The target is a helix-turn-helix type 11 domain-containing protein from Bacillota. The site lies toward its N-terminus, on a mostly helical surface where acidic side chains sit beside an aromatic and aliphatic patch. The binder is a 126-residue nanobody, and each chain is numbered sequentially. Every structure and effect on binding here is a computed estimate, presumably reasonable but not measured.

Target sequence: MADTGRDIVEYLQEFHKEERTAIKGRELCVLFNLTEKQLRNVVSGLRQDGEAVCSSSYGYWYSTDPEDIEKTMRRLEGQVKNMNISIAGLKKVLMGGAK

Starting nanobody: EVQLVESGGGLVQPGGSLRLSCAASGFLFAPVIYIHWVRRAPGKGEELVARISIDNGETYYADSVKGRFTISADISKNTAYLQMNSLRVEDTAVYYCARSFSHPNREYTISTIKHWGQGTLVTVSS

Predicted complex (target, then binder):
Amino acid sequence: MADTGRDIVEYLQEFHKEERTAIKGRELCVLFNLTEKQLRNVVSGLRQDGEAVCSSSYGYWYSTDPEDIEKTMRRLEGQVKNMNISIAGLKKVLMGGAK
Amino acid sequence: EVQLVESGGGLVQPGGSLRLSCAASGFLFAPVIYIHWVRRAPGKGEELVARISIDNGETYYADSVKGRFTISADISKNTAYLQMNSLRVEDTAVYYCARSFSHPNREYTISTIKHWGQGTLVTVSS
């Protein structure tokens, strides 16, 4: 069975081990023949399995450095916060905006 | 798991031909992939014989085999091949298929290759 996630981890561990050498998601898509949605799903699964796939606006890298992991966690927490703001906005529409 | 399984080795007379196959499993051929053929002759170290880029089909050959050997890949079958023509006694070796990732700044050194097949023996003898 093919395991693109394991290949991506191996690739990042070899070539992209720091934020300053991060690889853009679009480049990973080309290299591994993935859509951007597929890449996001693979990265999400790797993180859920405990792989240290880090990211920033510069792209993806692999690092178990606590600072890198915490930075990546804070980015994800920020995304959750933004989703909650959007949900709250829709709740206001339900309570009084449209009906 | 990544696996590479070579086949097609055997005994052949000088001047003969063989076609080696390398069936890959546990990963798919993708633009990031290089496939190599490496050989180890009795009493000698490893020699990179041929390499192919899955991205664009570009090839490399050792001087010792240029014009006689051809590497190819069939992405749909997840398999690479080494066509060996005009075989010489000096081509006697265990032939290994191997995988590496491409990267802009390197690297086609044997020492950085992490994934290898078990090898197939080619004997060129009268």

At the start, the binder's CDR1 covers target Y11, L31 and F32, while CDR3 lies along target D7, E10, Y11 and F15. Each candidate is made from the running best and compared with it.

The first candidate carries F101→N in CDR3, and predicted binding goes down sharply. The phenylalanine rests against target D7, E10 and Y11, whereas the asparagine variant cannot be placed reliably. A small polar amide probably cannot replace a broad ring lying along the helix.

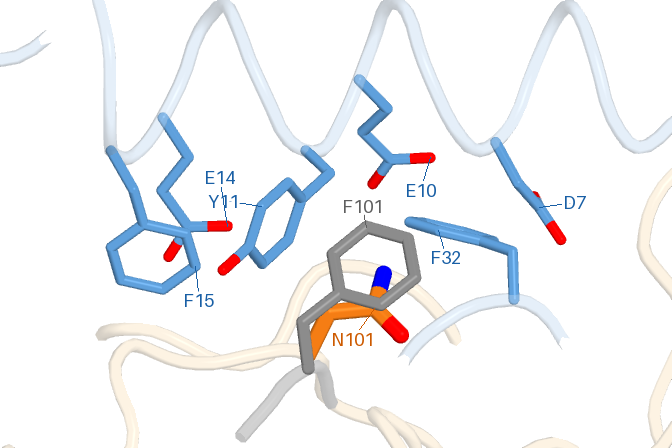
F101→N laid onto the earlier pose, with the old side chain gray, the new one orange, and target D7, E10, Y11 and their neighbours blue. In every panel, a dashed line is a polar contact in that particular model; the discussion ignores those that don't recur across predictions.

With G26→Y in CDR1, modelled engagement with the target likely fades. Glycine only grazes target A2 and D3, while tyrosine lies against D3 and hydrogen-bonds to D7. These added contacts do not explain the decline, though the loop may need glycine's backbone freedom.

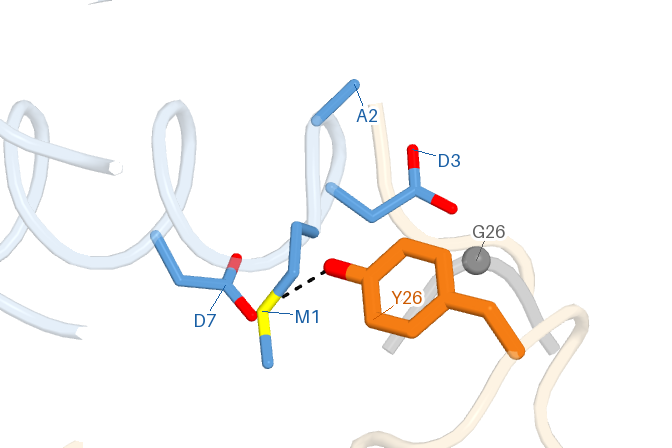
G26→Y beside target M1, A2, D3 and D7.

On this prediction, V32→E in CDR1 would make binding much weaker. Valine nestles among target Y11, L31 and F32, and its backbone hydrogen-bonds to that of L31. With glutamate, no dependable arrangement emerges, presumably because burying a charge among these hydrophobic groups is costly.

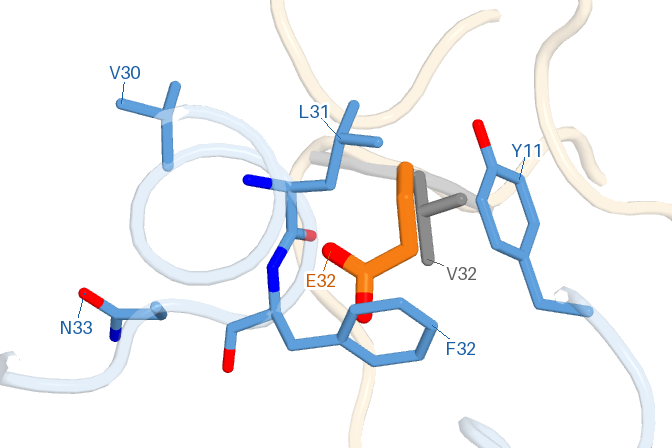
V32→E laid onto the earlier pose, near target Y11, L31 and F32.

Swap in A30→V in CDR1 and the nanobody is predicted to bind more strongly. Alanine touches only target F32, and valine keeps that contact while reaching N33. Its extra methyl groups plausibly cover the edge of the patch more fully. This candidate becomes the running best.

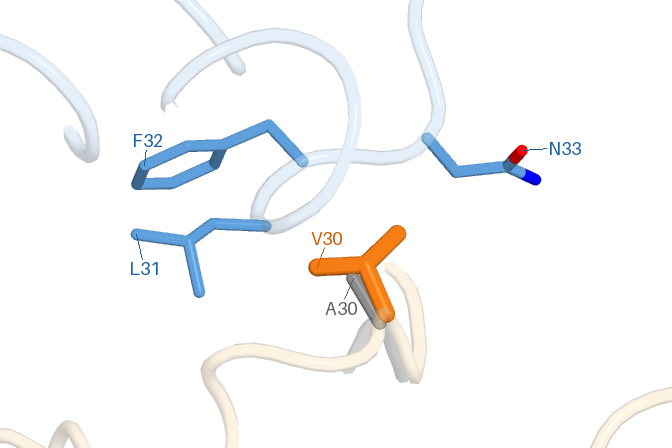
A30→V beside target L31, F32 and N33.

The computed affinity of the candidate with V30→F and F101→Y comes out far behind the running best. Binder V30 meets target F32 and N33, and F101 meets D7, E10 and Y11, but the double mutant has no trustworthy placement. Either enlarged side chain might crowd the interface, and their effects cannot be separated.

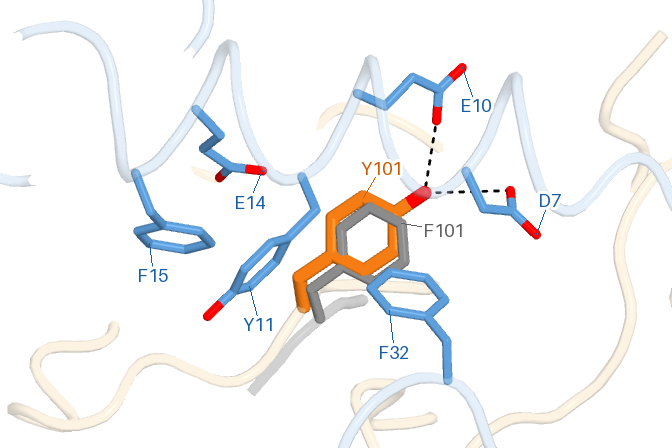
F101→Y with target D7, E10, Y11, E14, F15 and F32.

With H103→F in CDR3, predicted binding stays about where it is. Histidine contacts target Y11 and F15 and hydrogen-bonds to H16, while phenylalanine keeps only F15. A more hydrophobic ring against F15 may offset what is lost. The running best retains histidine.

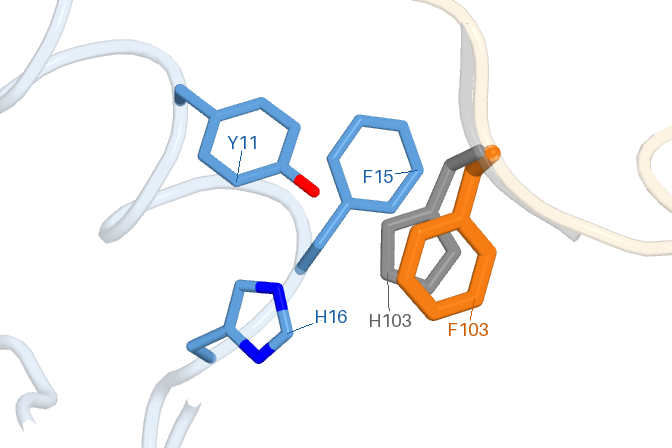
H103→F beside target Y11, F15 and H16.

The V32→G variant's engagement is expected to fade steeply. Glycine removes the side chain that sits among target Y11, L31 and F32, and the complex becomes uncertain. It could in principle still make the backbone hydrogen bond, so lost packing or a looser loop is the likelier cause.

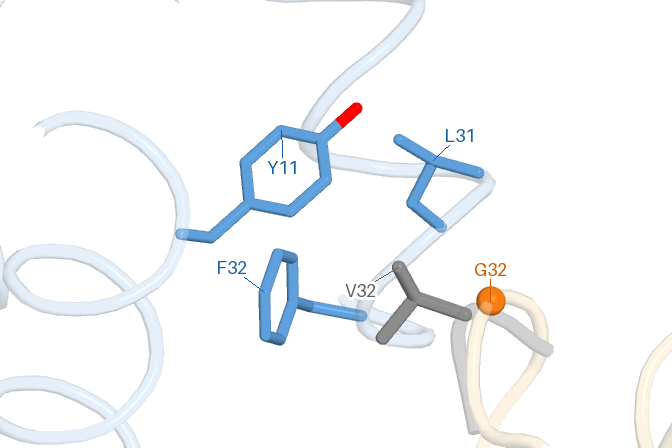
V32→G laid onto the earlier pose, with target Y11, L31 and F32.

As modelled, V32→S would make binding weaker. Serine keeps the backbone pairing with target L31, adds a hydrogen bond to that backbone, and still touches L31 and F32, but it loses Y11. Elsewhere, binder G26 gains a backbone hydrogen bond to target R6 and binder F101 reaches target F32, while binder V30 leaves target N33. The gains apparently do not repay the loss of valine's nonpolar bulk.

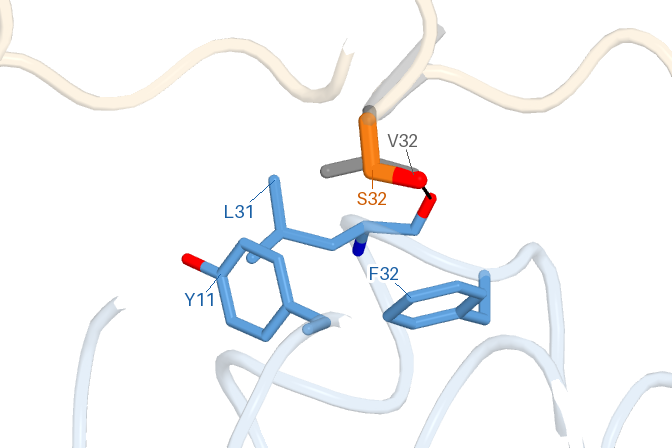
V32→S beside target Y11, L31 and F32.

Put F27→K into CDR1 and the nanobody ends up a far weaker binder in the prediction. F27 only brushes target A2 and D7, yet the lysine variant has no convincing docked position. Such light contacts explain little. The ring may instead support the fold of CDR1, as aromatic residues here often do in antibodies.

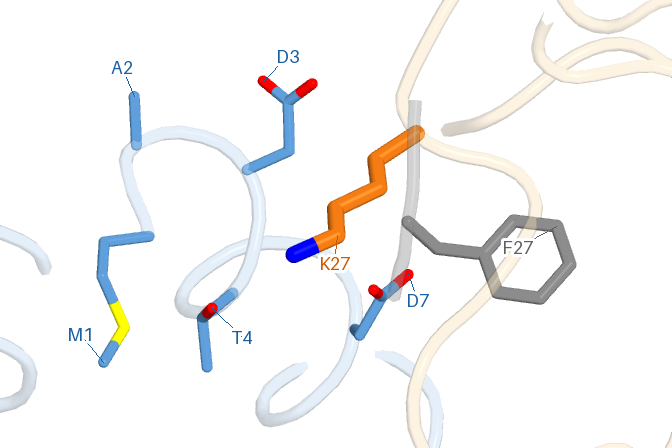
F27→K near target M1, A2, D3, T4 and D7.

Set against the running best, the predicted affinity of the E107→P variant comes out about even. Neither residue at this CDR3 position keeps a contact with the target, and the loop seems to tolerate proline's restricted backbone. The mutation is not carried forward.

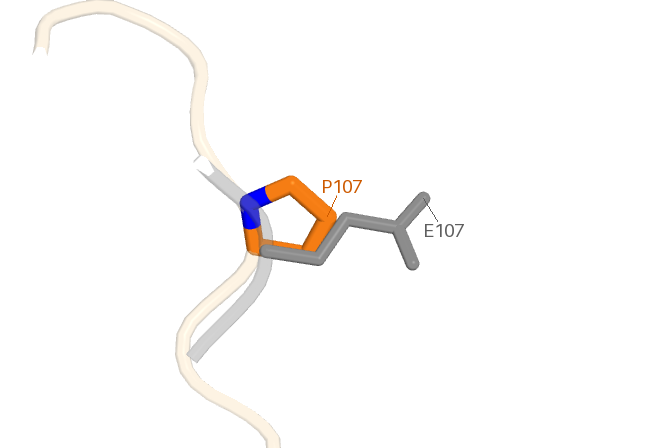
E107→P, with no target residue close enough to draw.

What happens to computed binding with F101→I is that it drops steeply. The ring's fit against target D7, E10 and Y11 gives way to an unresolved complex. Isoleucine is also hydrophobic, which suggests that this position needs a flat shape or longer reach as well.

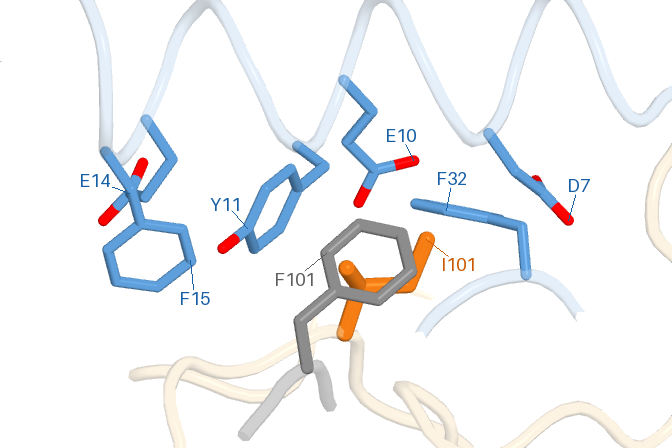
F101→I with target D7, E10, Y11, E14, F15 and F32.

For H103→E, predicted engagement likely weakens. Glutamate stays against target F15, trades packing with Y11 for a hydrogen bond, and loses the bond to H16. Since phenylalanine gives up similar contacts at no clear cost, the trouble may be a negative charge near an already acidic helix.

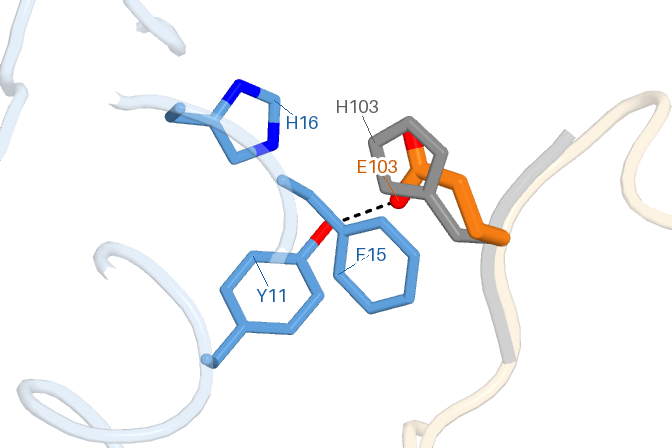
H103→E beside target Y11, F15 and H16.

On this prediction, P31→E together with F101→N would make binding far weaker. Binder P31 leans on target L31 and F101 on D7, E10 and Y11, but with both replaced the nanobody finds no reliable seat. F101→N alone is very damaging in the starting design, so this pair says little about the proline.

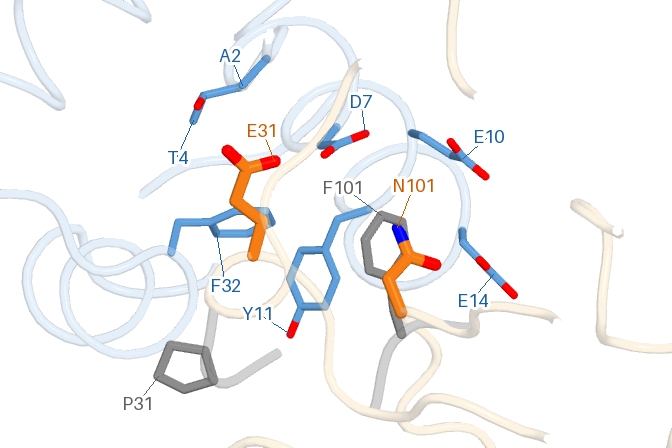
P31→E and F101→N laid onto the earlier pose, with target residues including D7, E10, Y11 and F32.

Introduce Y34→V in CDR1 and the modelled result is a stronger binder. Neither tyrosine nor valine stays in touch with the target, so contacts do not account for the gain. A smaller side chain might let the binding loops settle differently. The running best now carries V30 and V34.

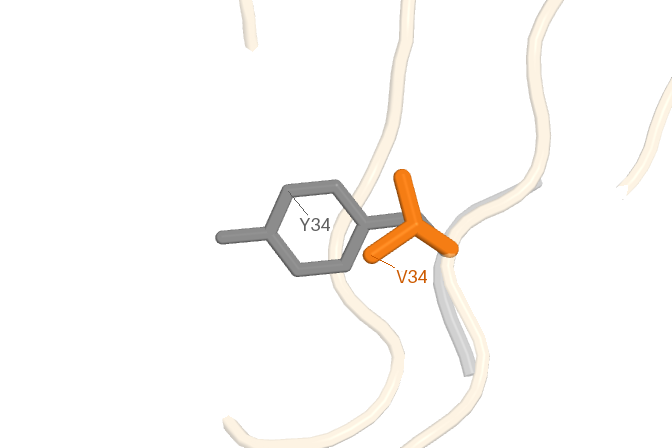
Y34→V, with no target residue near enough to show.

The expected affinity of the F101→G variant falls far behind the running best. Glycine leaves no side chain to cover target D7, E10 and Y11, and no credible complex is found. Together with asparagine and isoleucine, this points to the phenyl ring as an anchor.

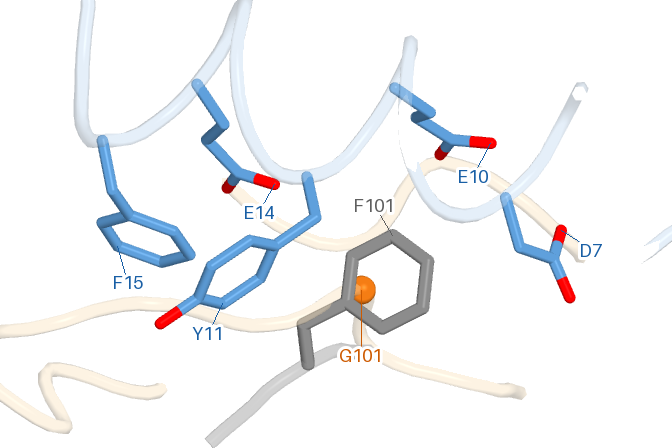
F101→G laid onto the earlier pose, with target D7, E10, Y11, E14 and F15.

With V30→A and H103→R, predicted binding goes down. Alanine keeps target F32 but loses N33. Arginine keeps target F15, gives up Y11 and H16, and forms a salt bridge with E14, while binder R106 loses its own bridge to E14 and its contact with F15. The new bridge thus seems merely to replace an existing one. The earlier comparison at position 30 suggests that alanine contributes to the decline, and arginine's share is unknown.

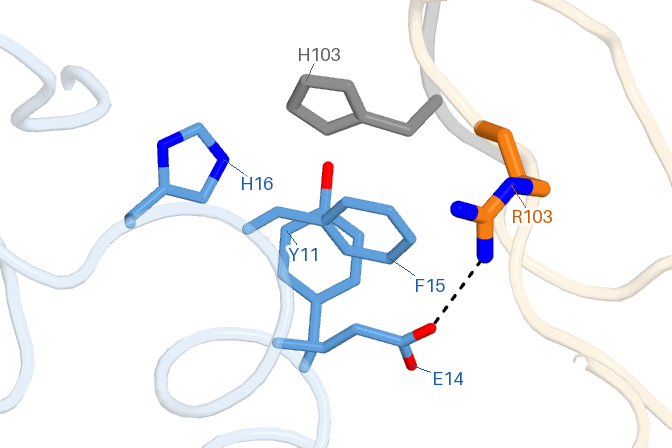
H103→R beside target Y11, E14, F15 and H16.

With D55→G in CDR2 and N105→G in CDR3, modelled engagement likely intensifies. Neither position holds a lasting target contact before or after, so the cause is unclear. Glycine may ease a tight turn, or removing the aspartate may reduce repulsion from the acidic site. Neither mutation can be credited alone, and both join the running best.

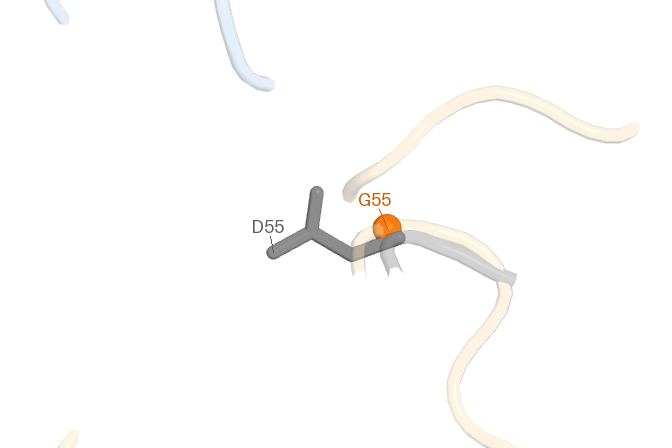
D55→G, with no target residue in drawing range.

In this background, H103→E would make predicted binding little different. Histidine now hydrogen-bonds to target Y11 and rests against F15 and H16, while glutamate hydrogen-bonds to Y11 and H16 and keeps F15. The bond to H16, absent in the earlier glutamate candidate, may help accommodate the charge. Histidine stays.

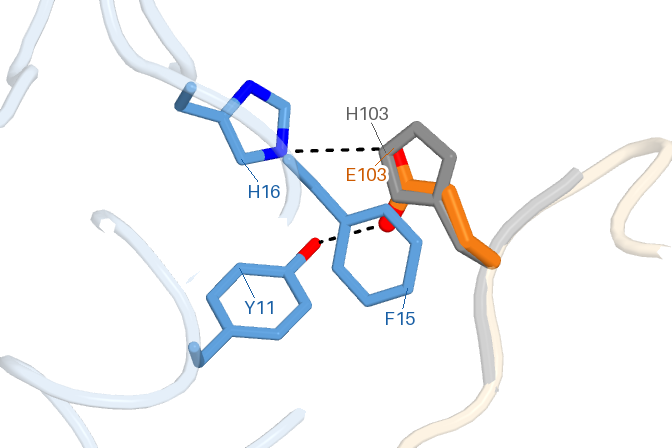
H103→E with target Y11, F15 and H16.

The best design overall carries A30→V, Y34→V, D55→G and N105→G. Its predicted binding is far better than that of the start, and its interface is modelled with confidence.

Final nanobody: EVQLVESGGGLVQPGGSLRLSCAASGFLFVPVIVIHWVRRAPGKGEELVARISIGNGETYYADSVKGRFTISADISKNTAYLQMNSLRVEDTAVYYCARSFSHPGREYTISTIKHWGQGTLVTVSS

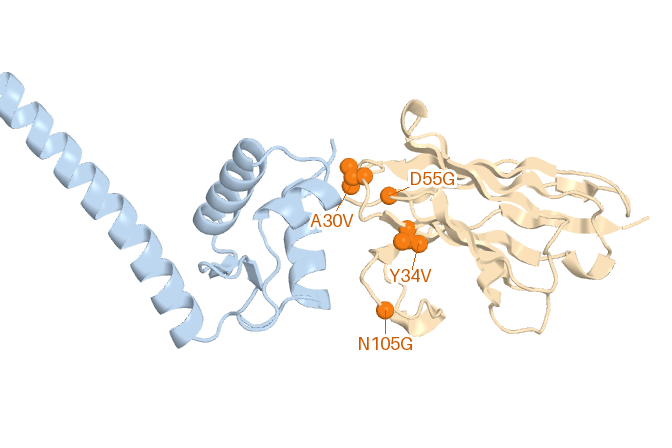
The final complex, with the target pale blue, the binder pale orange, and side chains that differ from the start as orange spheres.

For this target, the predictions favor a closely fitted nonpolar centre. That means phenylalanine at binder position 101, lying along target D7, E10 and Y11, and valine at 32, packed among target Y11, L31 and F32 with its backbone bonded to L31. Beside them, binder P31 meets target V30 and L31, and a valine at binder position 30 reaches target F32 and N33.

Around this centre, the favored design complements the target's acidic residues. Binder R99 forms salt bridges with D7 and E10 despite lying near target R6, binder R106 pairs with E14, and binder H115 hydrogen-bonds to E10, although none of these binder positions is mutated here. Binder position 103 is more permissive, with every residue tried touching target F15, though tolerance of glutamate depends on the background.

The predictions also favor keeping binder F27 and G26, whose glycine backbone bonds to target D3 and R6, and, away from the contacts, valine at 34 and the glycine pair at 55 and 105. They disfavor replacing the ring at 101, putting a charged or polar residue or glycine at 32, and placing lysine at 27 or tyrosine at 26, even where the substitution brings a new hydrogen bond.